How does an antibody grip a surface that mixes charged groups, exposed backbone and greasy side chains? This site on Fc gamma receptor IIIa, made mostly of loops, poses that problem. Polar groups that give up water need new partners, while hydrophobic ones need a cover of matching shape.

Target sequence: MWQLLLPTALLLLVSAGMRTEDLPKAVVFLEPQWYRVLEKDSVTLKCQGAYSPEDNSTQWFHNESLISSQASSYFIDAATVDDSGEYRCQTNLSTLSDPVQLEVHIVPLN

Starting antibody Fv: VH: QITLKESGPTLVKPTQTLTLTCTVSGFSLTGYSVNWIRQPPGKALEWLGVIYSSGNADYNAAFMSRLTITKDNSKNQVVLTMNNMDPVDTATYYCARFNGELNVEALGYWGQGTLVTVSS VL: DIQMTQSPSSLSASVGDRVTITCKASQDILGNLAWYQQKPGKAPKLLIYDANSLDTGVPDRFSGSGYGTDFTFTISSLQPEDIATYFCQQEYTGPFTFGQGTKLEIK

Folding the sequences together gives this model.
Amino acid sequence: MWQLLLPTALLLLVSAGMRTEDLPKAVVFLEPQWYRVLEKDSVTLKCQGAYSPEDNSTQWFHNESLISSQASSYFIDAATVDDSGEYRCQTNLSTLSDPVQLEVHIVPLN
Amino acid sequence: QITLKESGPTLVKPTQTLTLTCTVSGFSLTGYSVNWIRQPPGKALEWLGVIYSSGNADYNAAFMSRLTITKDNSKNQVVLTMNNMDPVDTATYYCARFNGELNVEALGYWGQGTLVTVSS
Amino acid sequence: DIQMTQSPSSLSASVGDRVTITCKASQDILGNLAWYQQKPGKAPKLLIYDANSLDTGVPDRFSGSGYGTDFTFTISSLQPEDIATYFCQQEYTGPFTFGQGTKLEIK
Repeated sequence: MWQLLLPTALLLLVSAGMRTEDLPKAVVFLEPQWYRVLEKDSVTLKCQGAYSPEDNSTQWFHNESLISSQASSYFIDAATVDDSGEYRCQTNLSTLSDPVQLEVHIVPLN
Repeated sequence: QITLKESGPTLVKPTQTLTLTCTVSGFSLTGYSVNWIRQPPGKALEWLGVIYSSGNADYNAAFMSRLTITKDNSKNQVVLTMNNMDPVDTATYYCARFNGELNVEALGYWGQGTLVTVSS
Repeated sequence: DIQMTQSPSSLSASVGDRVTITCKASQDILGNLAWYQQKPGKAPKLLIYDANSLDTGVPDRFSGSGYGTDFTFTISSLQPEDIATYFCQQEYTGPFTFGQGTKLEIK
């Protein structure tokens, strides 16, 4: 029975006397907090999680696909329908977050 | 507490440009759209346009040629500019915000309105 | 543009009466309809969104129904403070057009 962990995260946990099952989940917050937004509105997603000194990057997922951004805030400047879906984040000292839904609504003119 | 307040001139001469300012409080313009609506005396409300939190704007086609909506996020101000005013443009002008929590298309927050009279 | 035809244009009723106002859209708007109350000299106040959902703090004597093109707004038991003009608005597509209004008076 062998636990396979990222080497850096495992080293930090062992140094603090922690196990991986003790890590809190990361949390995604929407700003504004509403999950329904209009096309062309801006949305910011923020990841609340723990970071090690060696690795302060954030992993972002949209519909289970990794997004290239590593910032703790993910900014959508002018939302499109393709931005709809489920978002999750993870940090190296936090487990994968629960999903947060974003729904982008089109308001057509004509 | 969410508030919107319209300010600007109450009397404008025909052909002049109207500039109205909507000052908002209790929310950030970086997160919410703001709409402009007008109501001629005794008539129906007319939707003029919206400025989105991104700074993009959409306009009612009937006013599009002479209407501009801009904003300054740091000043909490949304500005309506309407060129070539005519007496038929006499109306109470409102700024309003969508009710974001319940329905993003319903206008849950309104300013008190400002009456603009267009006459010589 | 989607035209919103509201009827009646005015209505007189007694306190305690059931009041019904209708709104017809010129094309299908699904359930995308709001109802507003406007008192003289005041801004409109949202009462109902999505045809049948009450906004926060709105008394439950107010209700809405309908889907598609035909919508109904009802006050189950008219109160003196309900004297106002009532408007429908389609929320389906821009420009977001309004009905002409129904002026409600107490007999």

The structures and outcomes described here come from a computational model and are plausible predictions, untested by measurement. Numbering runs sequentially along each chain, and binder residues are marked heavy or light. Each variant is made from the template, the best design so far.

Heavy Y52, in CDR-H2, lies against target L38, K40 and D41. After heavy Y52N, is the binder predicted to attach better?

Result: No, it is predicted to attach less well, and the template stays. The model finds no reliable placement for the variant. Asparagine probably cannot replace the broad surface of the ring.

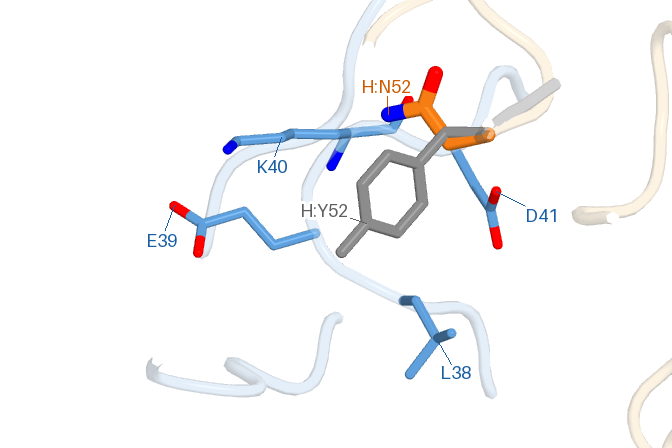
Heavy Y52N is overlaid on the template's pose by target L38, E39, K40 and D41, with the old side chain gray, the new one orange and target residues blue. The close-ups each come from a single predicted structure, whose polar contacts are dashed; the description keeps to bonds found in a majority of the models.

Heavy E101, in CDR-H3, rests on target W34. Would heavy E101D be likely to compromise the binder's hold?

Result: Unlikely; the predicted hold tightens, and this becomes the template. Aspartate still meets target W34, which gains a hydrogen bond from the backbone of heavy G100. Heavy E105 reaches target V107, while heavy Y52 leaves target L38. The shorter side chain may let this version of the loop settle closer.

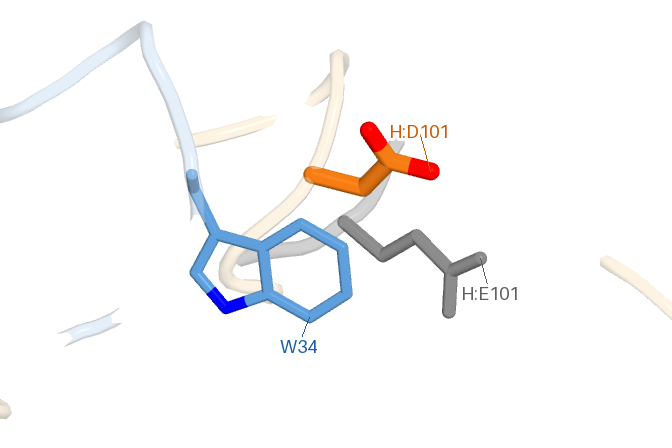
Heavy E101D is shown with target W34.

Light F96, in CDR-L3, covers target V107. True or false: the light F96R variant is predicted to bind less tightly than the template.

Result: True, predicted binding is far weaker, and the mutation is dropped. No dependable pose emerges, but burying a charge against valine is likely to be costly.

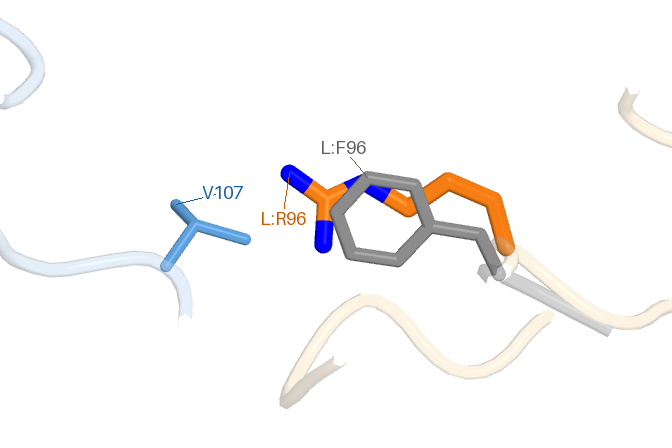
Light F96R is overlaid on the template's pose beside target V107.

Light Y92 only grazes target P108. What is the predicted binding verdict on light Y92M?

Result: Indifferent, with no real change predicted, so the template stays. Methionine brushes target V107 and P108, and heavy E105 loses contact with target L38. This position seems too peripheral for the swap to matter.

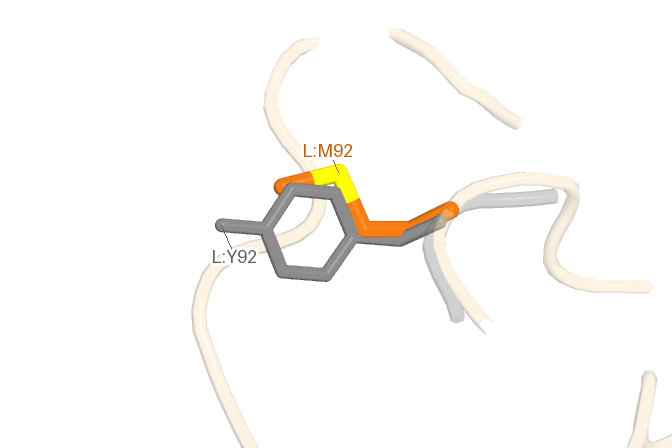
Light Y92M is shown with no target residue near enough to draw.

Heavy S54 hydrogen-bonds to the backbone of target K40 and sits against target A78. Does heavy S54R improve attachment in the model?

Result: No, modelled attachment is far poorer, and serine stays. The variant's pose is uncertain. A serine so close to the target's backbone probably occupies a space too small for arginine.

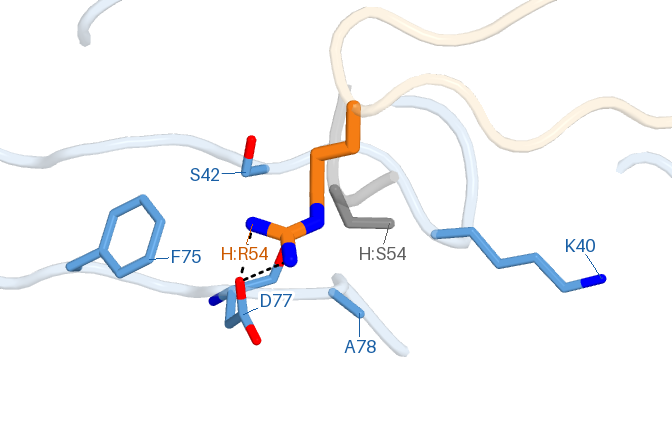
Heavy S54R is shown with target K40, S42, F75, D77 and A78.

Heavy Y32 contacts target P32 and W34, hydrogen-bonding to the latter. Heavy S53 hydrogen-bonds to target D41 and the backbone of target S42. Heavy L102 lies on target Y35 and R36, its backbone bonding to the arginine. Would heavy Y32H/S53G/L102S be expected to loosen the hold?

Result: Yes, the predicted hold weakens greatly, and the template stands. The model cannot place this variant with confidence. A smaller ring, a missing hydroxyl and a lost hydrophobic side chain could each contribute, and their effects cannot be separated.

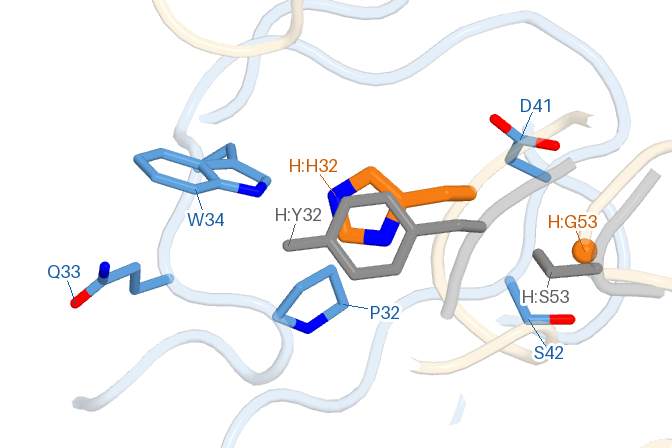
Heavy Y32H/S53G is shown with target P32, Q33, W34, D41 and S42.

Light G94 makes backbone-to-backbone hydrogen bonds with target P108 and N110. True or false: light G94Y lowers predicted affinity.

Result: False; predicted binding is far tighter, making this the template. Tyrosine keeps the backbone bonds and adds packing against target V107 and L109. Heavy W47 loses target L109, and heavy E105 gives up target L38 while gaining a hydrogen bond to target H105. The likely benefit is a side chain covering hydrophobic surface that glycine cannot reach.

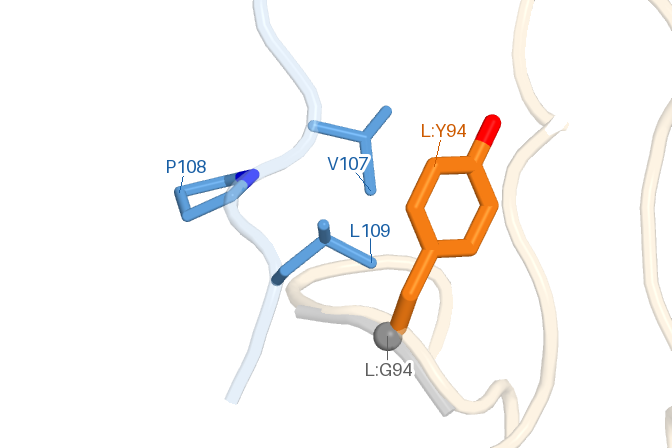
Light G94Y is shown with target V107, P108 and L109.

Heavy S53 bonds to target D41 through its backbone and hydroxyl, and also to the backbone of target S42. What is the model's verdict on heavy S53Q?

Result: Unfavorable, with much weaker predicted binding, so serine is kept. No trustworthy pose is available, but glutamine, although polar, is probably too long to reproduce these close hydrogen bonds.

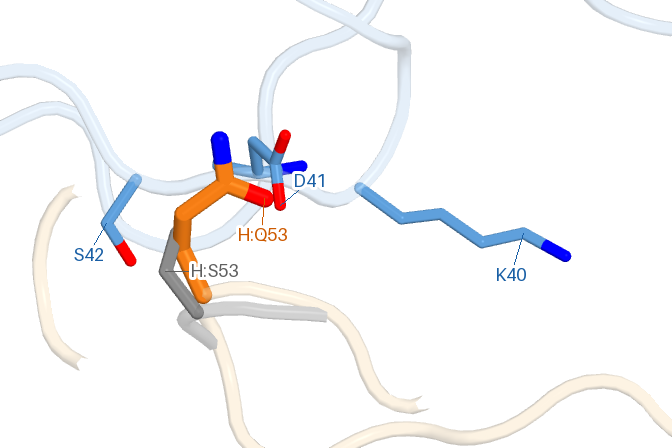
Heavy S53Q is overlaid on the template's pose by target K40, D41 and S42.

Heavy Y52 now rests against target K40 and D41. Is the binder expected to attach better after heavy Y52W?

Result: No, it is expected to attach far less well, and tyrosine remains. The new contacts are unresolved. Since the smaller asparagine also loses ground, this position seems to need a particular size and shape, which tryptophan's fused rings may overfill.

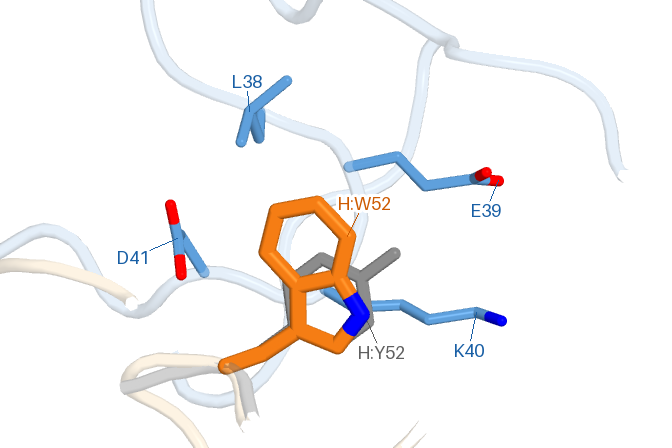
Heavy Y52W is overlaid on the template's pose by target L38, E39, K40 and D41.

Heavy S54 touches target A78 and hydrogen-bonds with target K40 and S42. Is heavy S54D likely to undermine the hold?

Result: Yes, the computed hold is far weaker, and the template is unchanged. The model settles on no clear pose. Target D41 and D77 might repel aspartate, but because arginine also fares badly, limited room and disrupted hydrogen bonding are the simpler inference.

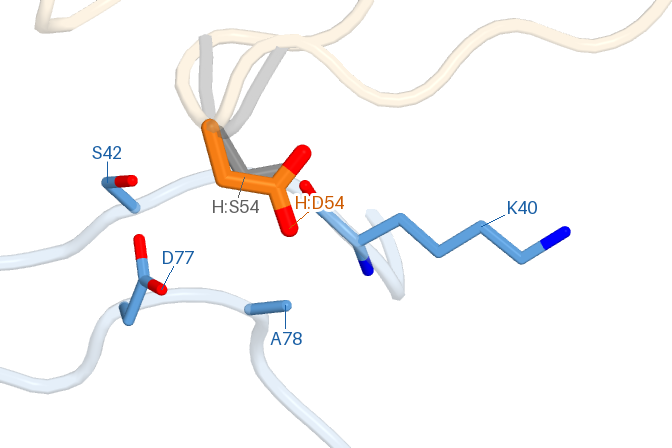
Heavy S54D is overlaid on the template's pose by target K40, S42, D77 and A78.

Light P95 makes only glancing contact with target N110. True or false: the light P95S variant binds less tightly in the model.

Result: True, modelled binding weakens, so proline stays. Serine makes no consistent contact with the target, and so small a difference hardly explains the outcome. Proline's rigidity may hold CDR-L3 in shape for its neighbors.

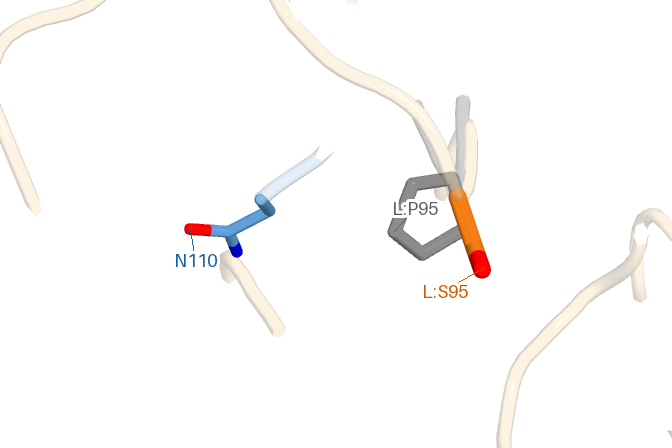
Light P95S is shown with target N110.

Heavy S33, in CDR-H1, just skims target L38 and D41. What verdict does the prediction give on heavy S33H?

Result: Unfavorable; predicted binding falls sharply, and the mutation is discarded. With no convincing pose, contacts do not settle the cause. A lightly touching residue can still sit in a narrow gap, and histidine may not fit.

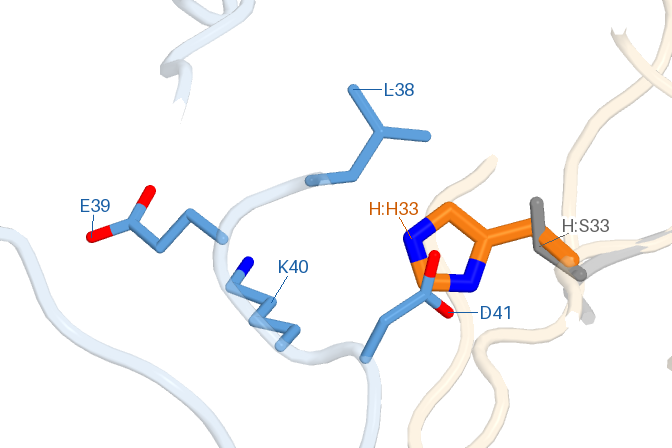
Heavy S33H is overlaid on the template's pose by target L38, E39, K40 and D41.

The backbone of heavy G100 hydrogen-bonds to target W34, heavy D101 leans on that same residue, and light T93 meets target P108. Does heavy G100S/D101E with light T93S improve predicted attachment?

Result: Yes, it is predicted to attach better and becomes the template. Heavy S100 and E101 lie against target W34, and light S93 keeps target P108. Heavy N103 meets target Y35 and takes over the backbone bond to target R36 from heavy L102. Heavy Y52 regains target L38 as heavy V104 loses it, and heavy E105 loses its bond to target H105.

CDR-H3 appears to reseat, though no single mutation can take the credit. Glutamate returns at heavy 101, so aspartate's earlier advantage may depend on its neighbors or be outweighed here.

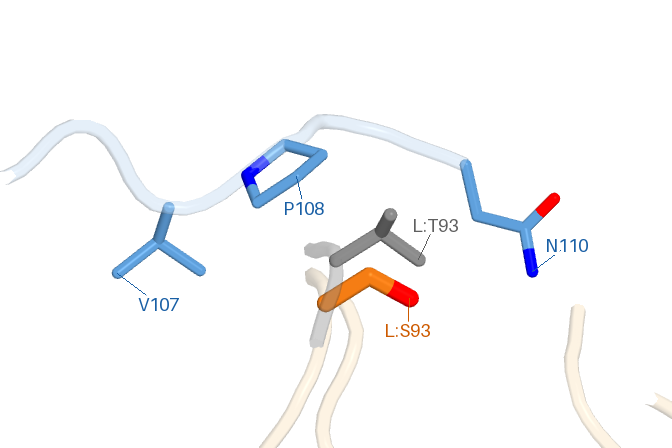
Light T93S is shown with target V107, P108 and N110.

Light S93 contacts target P108, light Y94 covers target V107 and L109 alongside its backbone bonds, and light F96 also meets target V107. Would light S93T/Y94G/F96W be expected to compromise the hold?

Result: Yes, the predicted hold loosens, and the template stays. Light T93 hydrogen-bonds to the backbone of target P108, light G94 retains the backbone pairing, and light W96 touches target V107. Heavy W47 and D58 pick up target L109. Losing tyrosine's packing is a plausible cause, given light G94Y, but the other mutations may contribute.

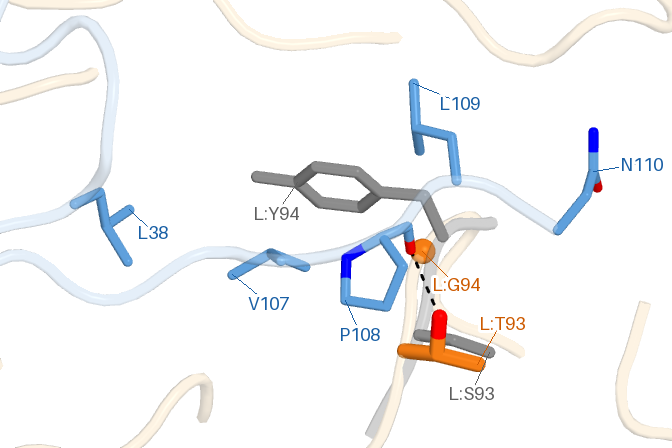
Light S93T/Y94G is shown with target L38, V107, P108, L109 and N110.

Heavy E105 forms a salt bridge with target R36 and lies against target L38 and V107. Light Y92 brushes target V107 and P108, while light Y94 covers target V107 and L109. True or false: heavy E105L with light Y92F/Y94L is predicted to bind less tightly.

Result: True, predicted binding is weaker, and none of these is kept. Heavy L105 contacts target L38, H105 and V107 but cannot form the salt bridge. Light F92 remains peripheral, and light L94 keeps tyrosine's packing partners and backbone bonds. The lost charge pair is a reasonable suspect, although this variant does not isolate it.

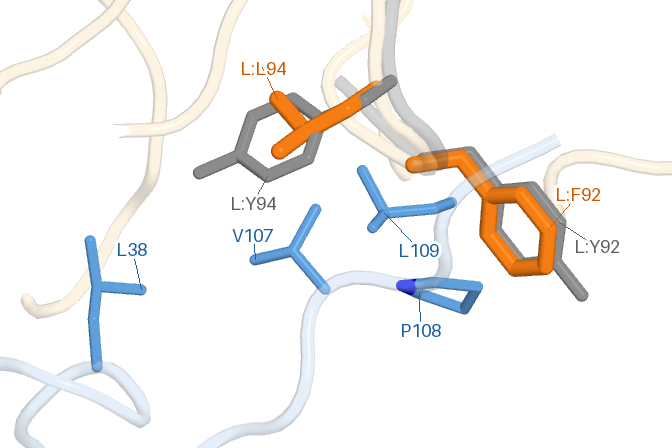
Light Y92F/Y94L is shown with target L38, V107, P108 and L109.

Light Y94 lies over target V107 and L109 and pairs with the backbone of target P108 and N110. What is the computed verdict on light Y94M?

Result: Indifferent; computed binding is about the same, and the template keeps tyrosine. Methionine preserves the packing and backbone bonds, suggesting that hydrophobic bulk matters more here than an aromatic ring.

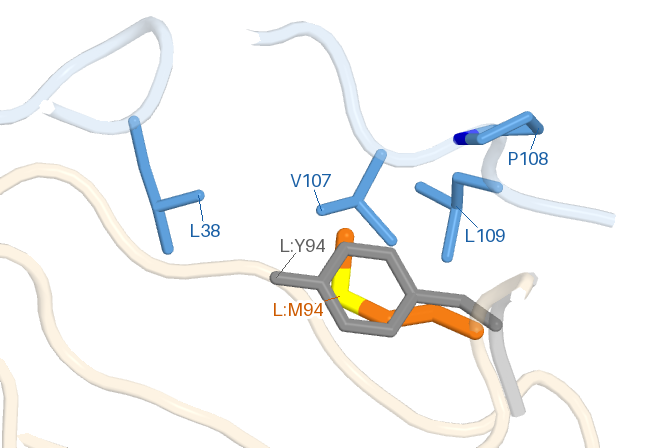
Light Y94M is shown with target L38, V107, P108 and L109.

The best design overall differs from the start by heavy G100S and light T93S/G94Y. It is predicted to bind far better than the start, and its interface is modelled with confidence.

Final sequence: VH: QITLKESGPTLVKPTQTLTLTCTVSGFSLTGYSVNWIRQPPGKALEWLGVIYSSGNADYNAAFMSRLTITKDNSKNQVVLTMNNMDPVDTATYYCARFNSELNVEALGYWGQGTLVTVSS VL: DIQMTQSPSSLSASVGDRVTITCKASQDILGNLAWYQQKPGKAPKLLIYDANSLDTGVPDRFSGSGYGTDFTFTISSLQPEDIATYFCQQEYSYPFTFGQGTKLEIK

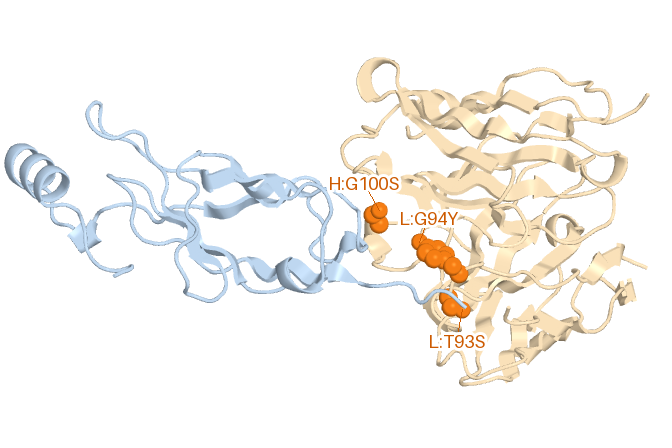
The whole final complex shows the target in pale blue, the binder in pale orange and the side chains that differ from the start as orange spheres.

For target V107 to N110, the predictions favor backbone pairing with a hydrophobic cover: tyrosine or methionine at light 94, proline at light 95 and phenylalanine at light 96. Light 92 is more forgiving. Around target K40 to S42, they favor a close fit, with tyrosine at heavy 52 and small serines at heavy 33, 53 and 54.

Along target W34 to L38, the favored design packs heavy Y32, F98, S100, E101 and N103. It also pairs acidic heavy E105 and D58 with target R36 and K40, respectively, though most of these positions are not tested alone. The predictions argue against bulk or charge in place of the close-fitting serines, a larger or smaller residue at heavy 52, glycine at light 94, loss of the proline at light 95, and arginine at light 96.